User: The surface this nanobody covers is mostly strands, with adjoining loops and a bit of helix, on an FAD-binding oxidoreductase from Chryseobacterium.

The target is: MNSFYKLKTVKVQKDTSDAVNVAVEIPEELKDKFRFKQGQYLNFRMMIDGNEERRSYSICNAPSEKSNTLEVLVKLLEGGKVSGYFNEHLHMDEILEVMPPMGGLTHLITRQT

The starting nanobody is: QVKLEESGGGLVQAGRSLRLSCAASEHLSSLYQMGWFRQAPGKERESVAVIFLDDGFISYADSVKGRFTISRDNAKKTLYLQMNSLKPEDTAVYYCAAKSKTKTGWASWGQGTQVTVSS

Predicted starting complex, target first:
Amino acid sequence: MNSFYKLKTVKVQKDTSDAVNVAVEIPEELKDKFRFKQGQYLNFRMMIDGNEERRSYSICNAPSEKSNTLEVLVKLLEGGKVSGYFNEHLHMDEILEVMPPMGGLTHLITRQT
Amino acid sequence: QVKLEESGGGLVQAGRSLRLSCAASEHLSSLYQMGWFRQAPGKERESVAVIFLDDGFISYADSVKGRFTISRDNAKKTLYLQMNSLKPEDTAVYYCAAKSKTKTGWASWGQGTQVTVSS
């Protein structure tokens, strides 16, 4: 519920010089926990320079029972620690720590970094 | 910065096994993650296997799942990759890498060890 799960990166595709499309694979045993509605976001955590950093990115693929992936578009923010990692260092098959989908239309107002 | 040194590479016939070792200059518990990566000529470097050093969570690339096993020996400060049922497609330079708790990303890399699988 409020836990971070370890999910495999299955897509890292540069969109432009300033954004990357990242997808994580949802294993069958986590499918119910990671079911999502349009407009929700994923929370990621990672260790950067000795500190735990958390960021939210909106889910950008359509909900589908046949899909076992969740995708986010991560824009590179100048000085952004997490967005910099996603855009410059993330590799296929890398494991990301991800909380189940949260939010809705109201949470879309929340700034992402 | 942790120093990493790979060993155990070589020439081996398809279907056979090799075990790679990666000696670290510090205790593995001081690291966040370790992993094995590989790069074949003309291809991008790819992840092979990753382990989280706090809880032991392991992930493998689909191409090696069921054939390769990552493991560690904390007392010897050593990470291993057992490679069974080797295929010519596994031919590559294999790298050991680490994510520290104090630096961003895969910041520490070994020099690599060549694995060549002949048919």

What holds them together?

Reply: Every structure and outcome here is computed, and nothing is measured. Numbering runs sequentially along each chain, not by an antibody scheme. The binder's CDR2 covers target K6 and I95, its CDR1 reaches M47 and E97, and its CDR3 lies along I48 to G50, Y85 and E94. Framework D62 pairs with target K8. Mutations are always in the binder, and each design is compared with its parent, the best design so far.

User: What is your verdict on F57V, S59M and K101Y together: a help, a hindrance or neither?

Reply: A large predicted hindrance. In the parent, CDR2 residues F57 and S59 rest on target I95, F57 also meets K6, and K101 in CDR3 makes a backbone hydrogen bond with target G50. The variant has no reliable pose. Valine may cover too little of what the ring covers, but the mutations cannot be judged separately.

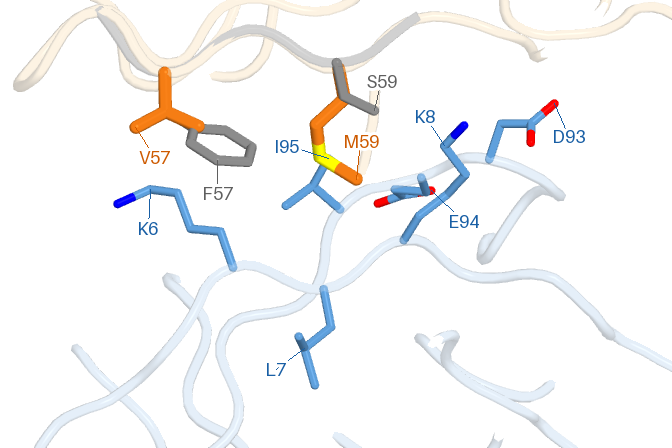
S59M and F57V near target K6 and I95, laid onto the parent's pose, with old side chains gray, new ones orange and target residues blue. Each close-up shows one of several predicted models, with close polar atoms joined by dashes; the discussion ignores those that don't recur across predictions.

User: Say we put K99Y into the binder. Gain, loss or no real change?

Reply: A large predicted gain, so this becomes the parent. K99 in CDR3 hydrogen-bonds to target Y85 and forms a salt bridge with E94. Tyrosine trades these for a hydrogen bond to the backbone of target M47. A rigid ring presenting a hydroxyl to a strand may be worth more than a flexible lysine's charge pairing.

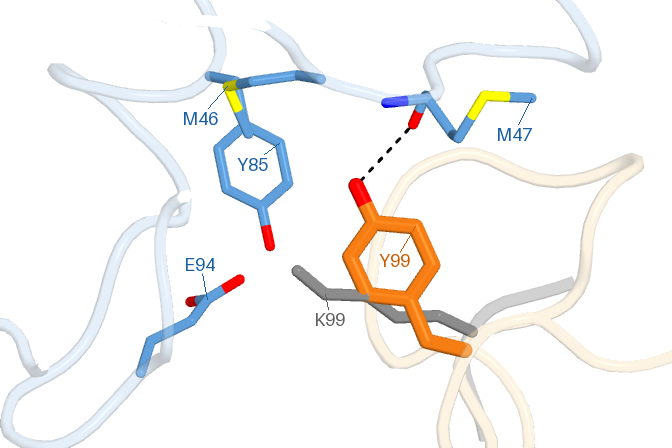
K99Y with target M46, M47, Y85 and E94.

User: Is the W106Y variant worse at binding than the parent?

Reply: Yes, it is predicted to be far worse. W106 in CDR3 leans against target H91, whereas the tyrosine finds no consistent partner. In this version of the loop, the smaller ring apparently cannot replace that contact.

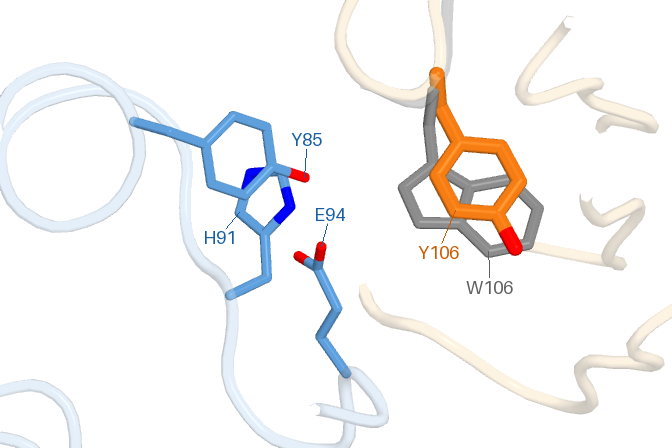
W106Y with target Y85, H91 and E94.

User: Tell me if S59N, Y99R and G105E together compromise binding.

Reply: Yes, severely in the prediction, which leaves the binder's placement uncertain. The parent has S59 on target I95, Y99 bonded to the M47 backbone and G105 just brushing Y85. Removing the tyrosine and bringing a charge beside the target's aromatic ring are both plausible costs.

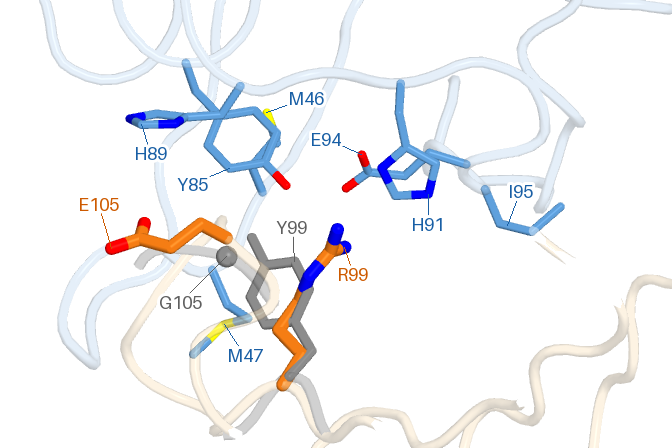
Y99R and G105E near target M47, Y85 and E94, laid onto the parent's pose.

User: True or false: T104G would cost the binder some binding.

Reply: True, binding is predicted to weaken. T104 in CDR3 hydrogen-bonds to target D49 through both backbone and side chain, and lies against Y85. Glycine only grazes that area. Binder K101 picks up contact with target M47 and a backbone bond to D49, which seems not to compensate.

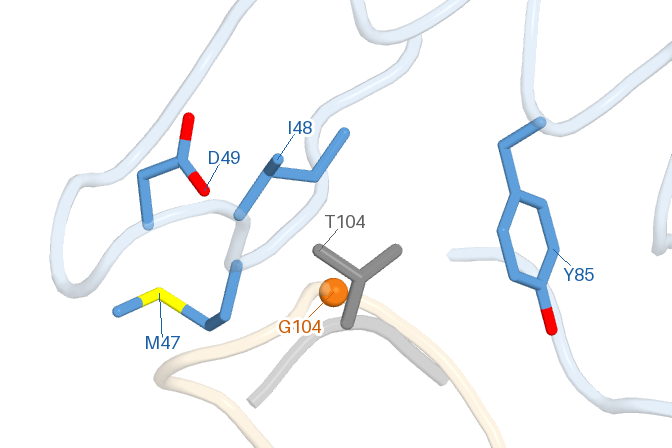
T104G with target M47, I48, D49 and Y85.

User: Will S100E, G105P and W106Y together let the binder engage the target more strongly?

Reply: Yes, more strongly by prediction, and all three carry forward into the new parent. Position 100 has no lasting target contact before or after. Where glycine skims target Y85, proline nestles against M46, I48 and Y85, and residue 106 moves from target H91 to E94. Framework F37 and R45 gain contact with target E94 and H91 respectively. Meanwhile, T104 loses its side-chain bond to D49 and its contact with Y85, and binder E46 comes near the like-charged target D93.

Proline may fill a hydrophobic patch while stiffening CDR3, though this design cannot assign credit. Since W106Y does poorly alone, its effect seems to depend on the surrounding loop.

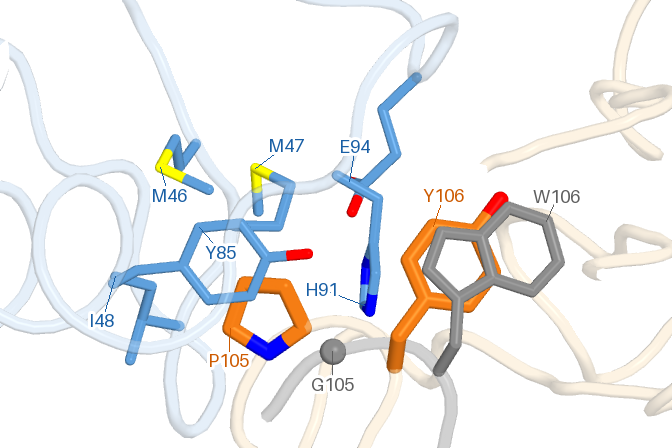
G105P and W106Y with target M46, I48, Y85, H91 and E94.

User: How about P105F: a help, a hindrance or neither?

Reply: A major hindrance in the model. Phenylalanine keeps contact with target Y85 but loses M46 and I48. Farther away, binder S47 loses its backbone bond to target M92 and its contact with E94, and binder V50 leaves I95. The bulky ring may displace the binder.

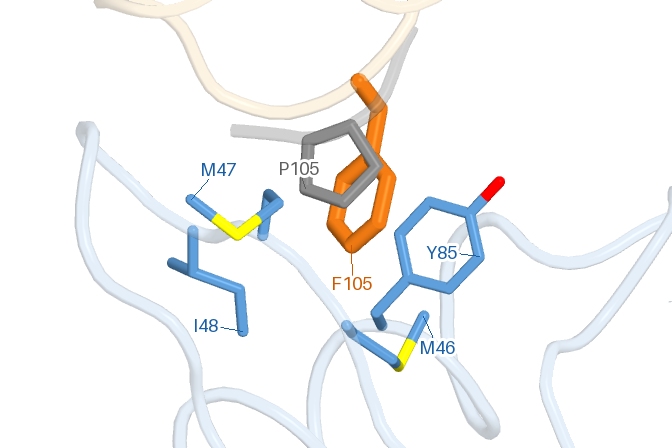
P105F with target M46, M47, I48 and Y85.

User: Suppose we introduce S59T, K103A and P105D. Gain, loss or no real change?

Reply: A heavy predicted loss, with no dependable pose. In the parent, S59 touches target I95, K103 in CDR3 bonds backbone to backbone with target D49, and P105 occupies the hydrophobic patch. Alanine could in principle keep a backbone bond, so a charge in that patch is the likelier suspect, though it isn't isolated.

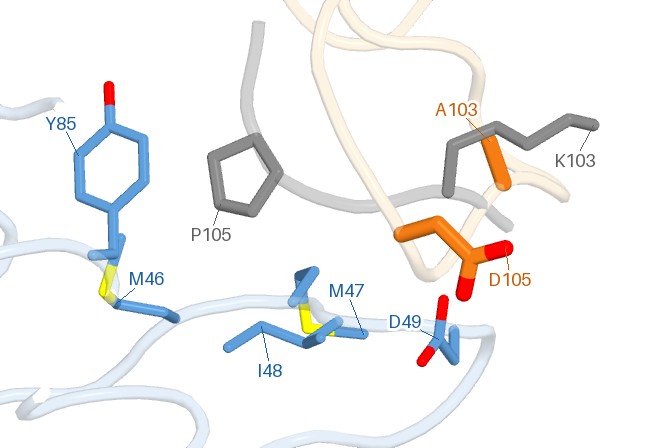
P105D and K103A near target M46, I48, D49 and Y85, laid onto the parent's pose.

User: Is a design with Y99F, K101F and T102Y worse than the parent?

Reply: Yes, its predicted binding is much worse, and its position is unresolved. The parent's Y99 and K101 both lie against target M47 and hydrogen-bond to the target's backbone, while T102 skims D49 and G50. The mutations remove the hydroxyl at 99 and may crowd CDR3 with rings.

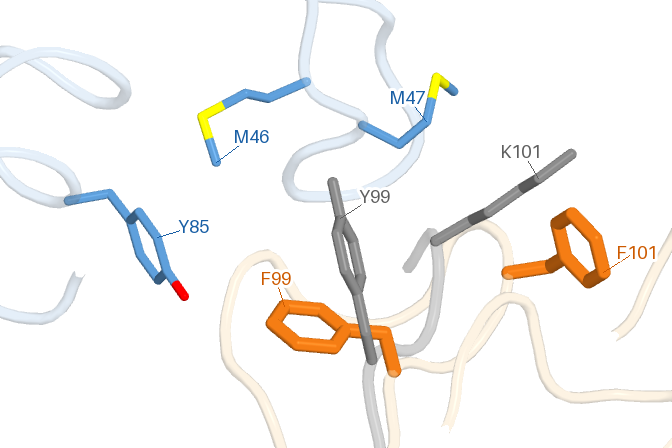
Y99F and K101F near target M46, M47 and Y85, laid onto the parent's pose.

User: Tell me if Y99F alone compromises binding.

Reply: Yes, predicted binding falls sharply. The ring still lies against target M47, but without the hydroxyl it cannot bond to that residue's backbone. Binder Y32 also loses its hydrogen bond to target E97, and binder F37 and R45 lose their contacts with E94 and H91. The hydroxyl seems to hold the wider interface in register.

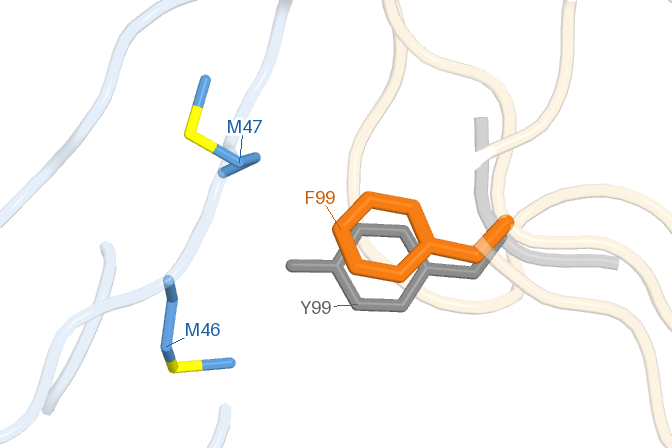
Y99F with target M46 and M47.

User: True or false: F57M, P105N and Y106F would cost the binder some binding.

Reply: True, a great deal by prediction, and no convincing complex emerges. The parent has F57 on target K6 and I95, P105 on the hydrophobic patch and Y106 on E94. A flexible chain replacing a ring, a polar amide in the patch or the missing hydroxyl could each contribute.

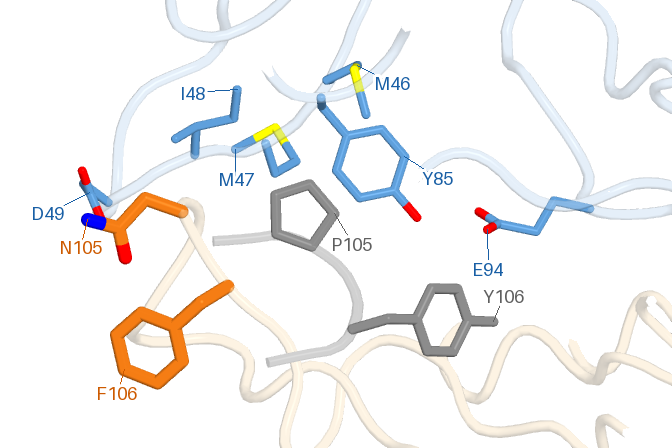
P105N and Y106F near target M46, I48, Y85 and E94, laid onto the parent's pose.

User: Will Y32R, S59A and Y99F make the binder engage more strongly?

Reply: No, it is expected to engage far less strongly, and its pose is doubtful. Y32 in CDR1 normally touches target M47 and hydrogen-bonds to E97, while S59 meets I95. Y99F is already costly alone, so this says little about the other mutations, except that they do not rescue it.

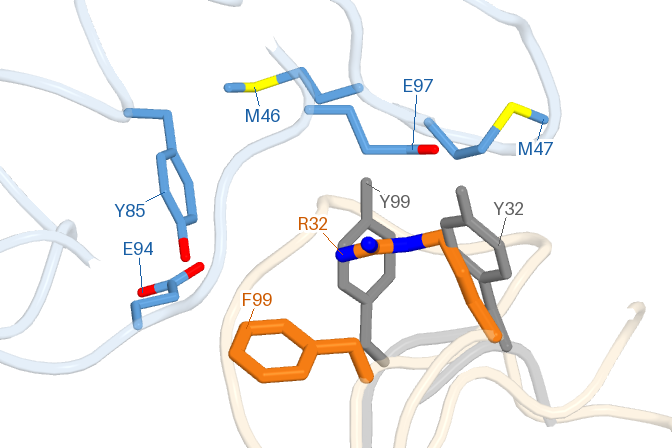
Y32R and Y99F near target M47, E94 and E97.

User: What is the verdict on Y99W, T104I and Y106H: help, hindrance or neither?

Reply: A serious predicted hindrance, with no trustworthy pose. T104 only brushes target I48 and D49 in this parent, while Y99 and Y106 engage M47 and E94. Tryptophan can donate a hydrogen bond, but with a different shape and reach from tyrosine. That may matter, although the other mutations could share the cost.

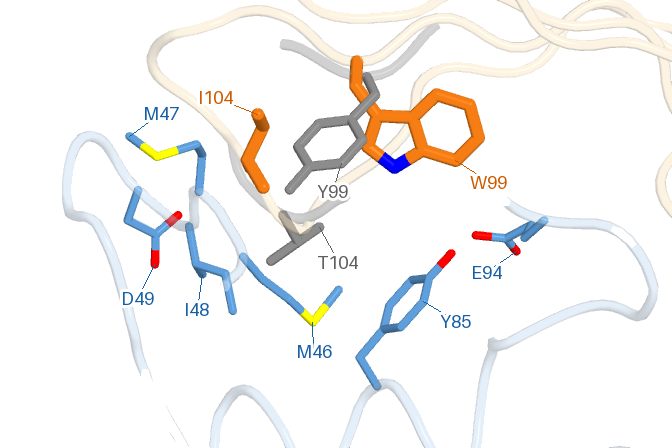
Y99W and T104I near target M47, I48 and D49, laid onto the parent's pose.

User: Say we make P105V. Gain, loss or no real change?

Reply: A large computed loss, and the binder no longer settles into a clear position. Valine is hydrophobic and close to proline in size, so it might seem suited to target M46, I48 and Y85. Together with P105F, this suggests that proline's shape or backbone restraint matters beyond its hydrophobicity.

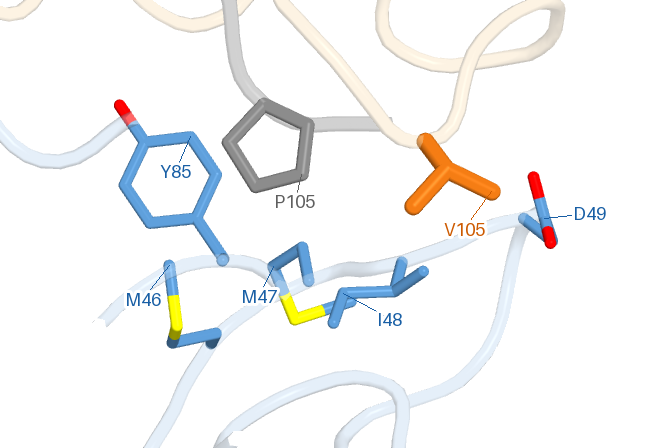
P105V near target M46, I48 and Y85, laid onto the parent's pose.

User: Is the F52Y variant worse than the parent?

Reply: No, their predicted binding is comparable, and the parent stays. Either ring at this CDR2 position lies against target K6, I95 and E97. Tyrosine adds a hydrogen bond to E97, perhaps only replacing one that the glutamate would make with water.

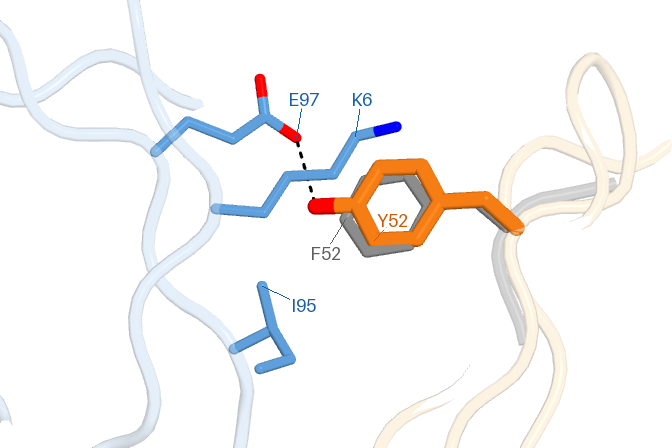
F52Y with target K6, I95 and E97.

User: Tell me if Y106L compromises binding.

Reply: Yes, badly in the prediction, which offers no firm pose. Y106 rests against target E94. Leucine has neither a flat ring nor a polar tip, and may be a poorer neighbor for that acidic side chain.

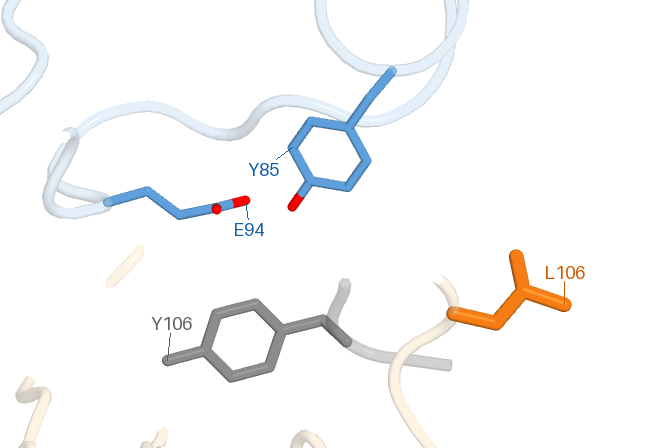
Y106L near target Y85 and E94, laid onto the parent's pose.

User: True or false: F52Q, Y99E and T104H would cost some binding.

Reply: True, the predicted loss is large and the arrangement uncertain. The design removes the ring over target K6, I95 and E97, replaces the tyrosine bonded to M47 with an acid, and enlarges the lightly engaged residue 104. Glutamate cannot normally donate a hydrogen bond as tyrosine does, but its share of the loss is unknown.

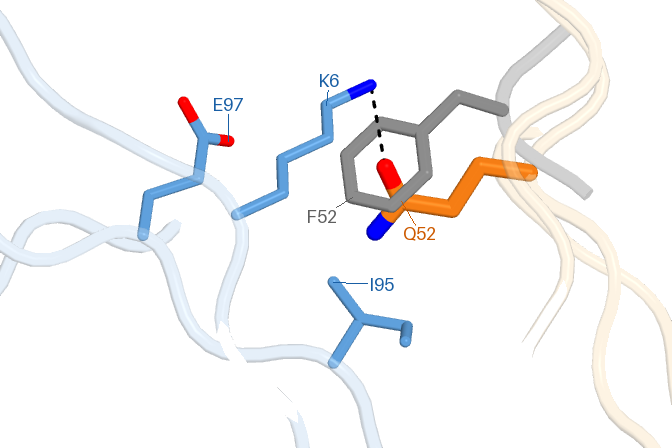
F52Q with target K6, I95 and E97.

User: Will F52I, F57L and Y106I give stronger engagement?

Reply: No, far weaker engagement is predicted, without a credible pose. F52 and F57 both cover target K6 and I95, and Y106 covers E94. Branched side chains keep hydrophobic character but lose the flat faces, which may suit these strands better.

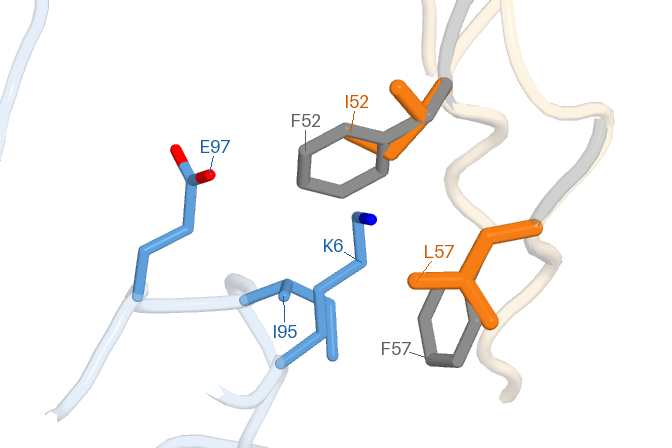
F52I and F57L near target K6, I95 and E97, laid onto the parent's pose.

User: And F52V, D55G and K101F: a help, a hindrance or neither?

Reply: A strong predicted hindrance, with the docking unsettled. Valine shrinks the cover over target I95, glycine removes the salt bridge from CDR2's D55 to target K6, and phenylalanine replaces the lysine lying on M47. Their individual effects cannot be separated.

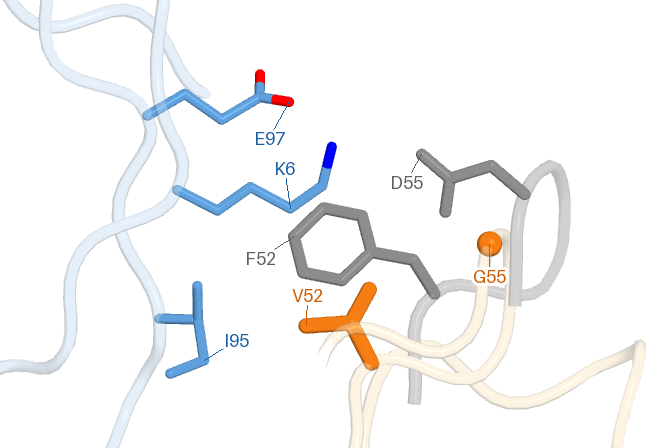
F52V and D55G near target K6, I95 and E97.

User: Which design is best overall?

Reply: The one carrying K99Y, S100E, G105P and W106Y. It is predicted to bind far better than the start, with a confidently modelled interface.

Its sequence is: QVKLEESGGGLVQAGRSLRLSCAASEHLSSLYQMGWFRQAPGKERESVAVIFLDDGFISYADSVKGRFTISRDNAKKTLYLQMNSLKPEDTAVYYCAAYEKTKTPYASWGQGTQVTVSS

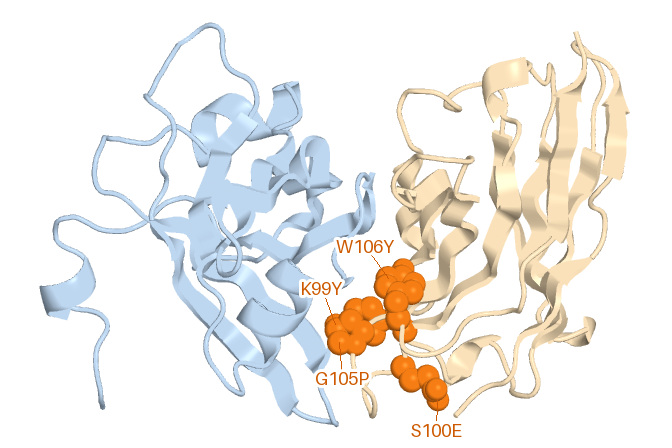
The whole final complex, with the target pale blue, the binder pale orange and side chains that differ from the start as orange spheres.

User: What does this target want from a binder?

Reply: The predictions most clearly favor tyrosine at binder 99, bonding to the target's M47 backbone, and proline at 105, against target M46, I48 and Y85. With that loop, they prefer tyrosine over leucine at 106, beside target E94. Phenylalanine and tyrosine both serve at 52, over target K6, I95 and E97.

The favored design also keeps F57 on target I95, Y32 bonded to E97, D55 and D62 paired with K6 and K8, and CDR3 backbone bonds to D49 and G50. Framework F37, R45 and S47 extend the interface across target H91 to E94. None of these is tested alone.

The predictions argue against removing the hydroxyl at 99 or replacing proline 105, even with valine or phenylalanine. Less certainly, since those mutations come in groups, they disfavor a charge at 105 and non-aromatic residues at 52 and 57.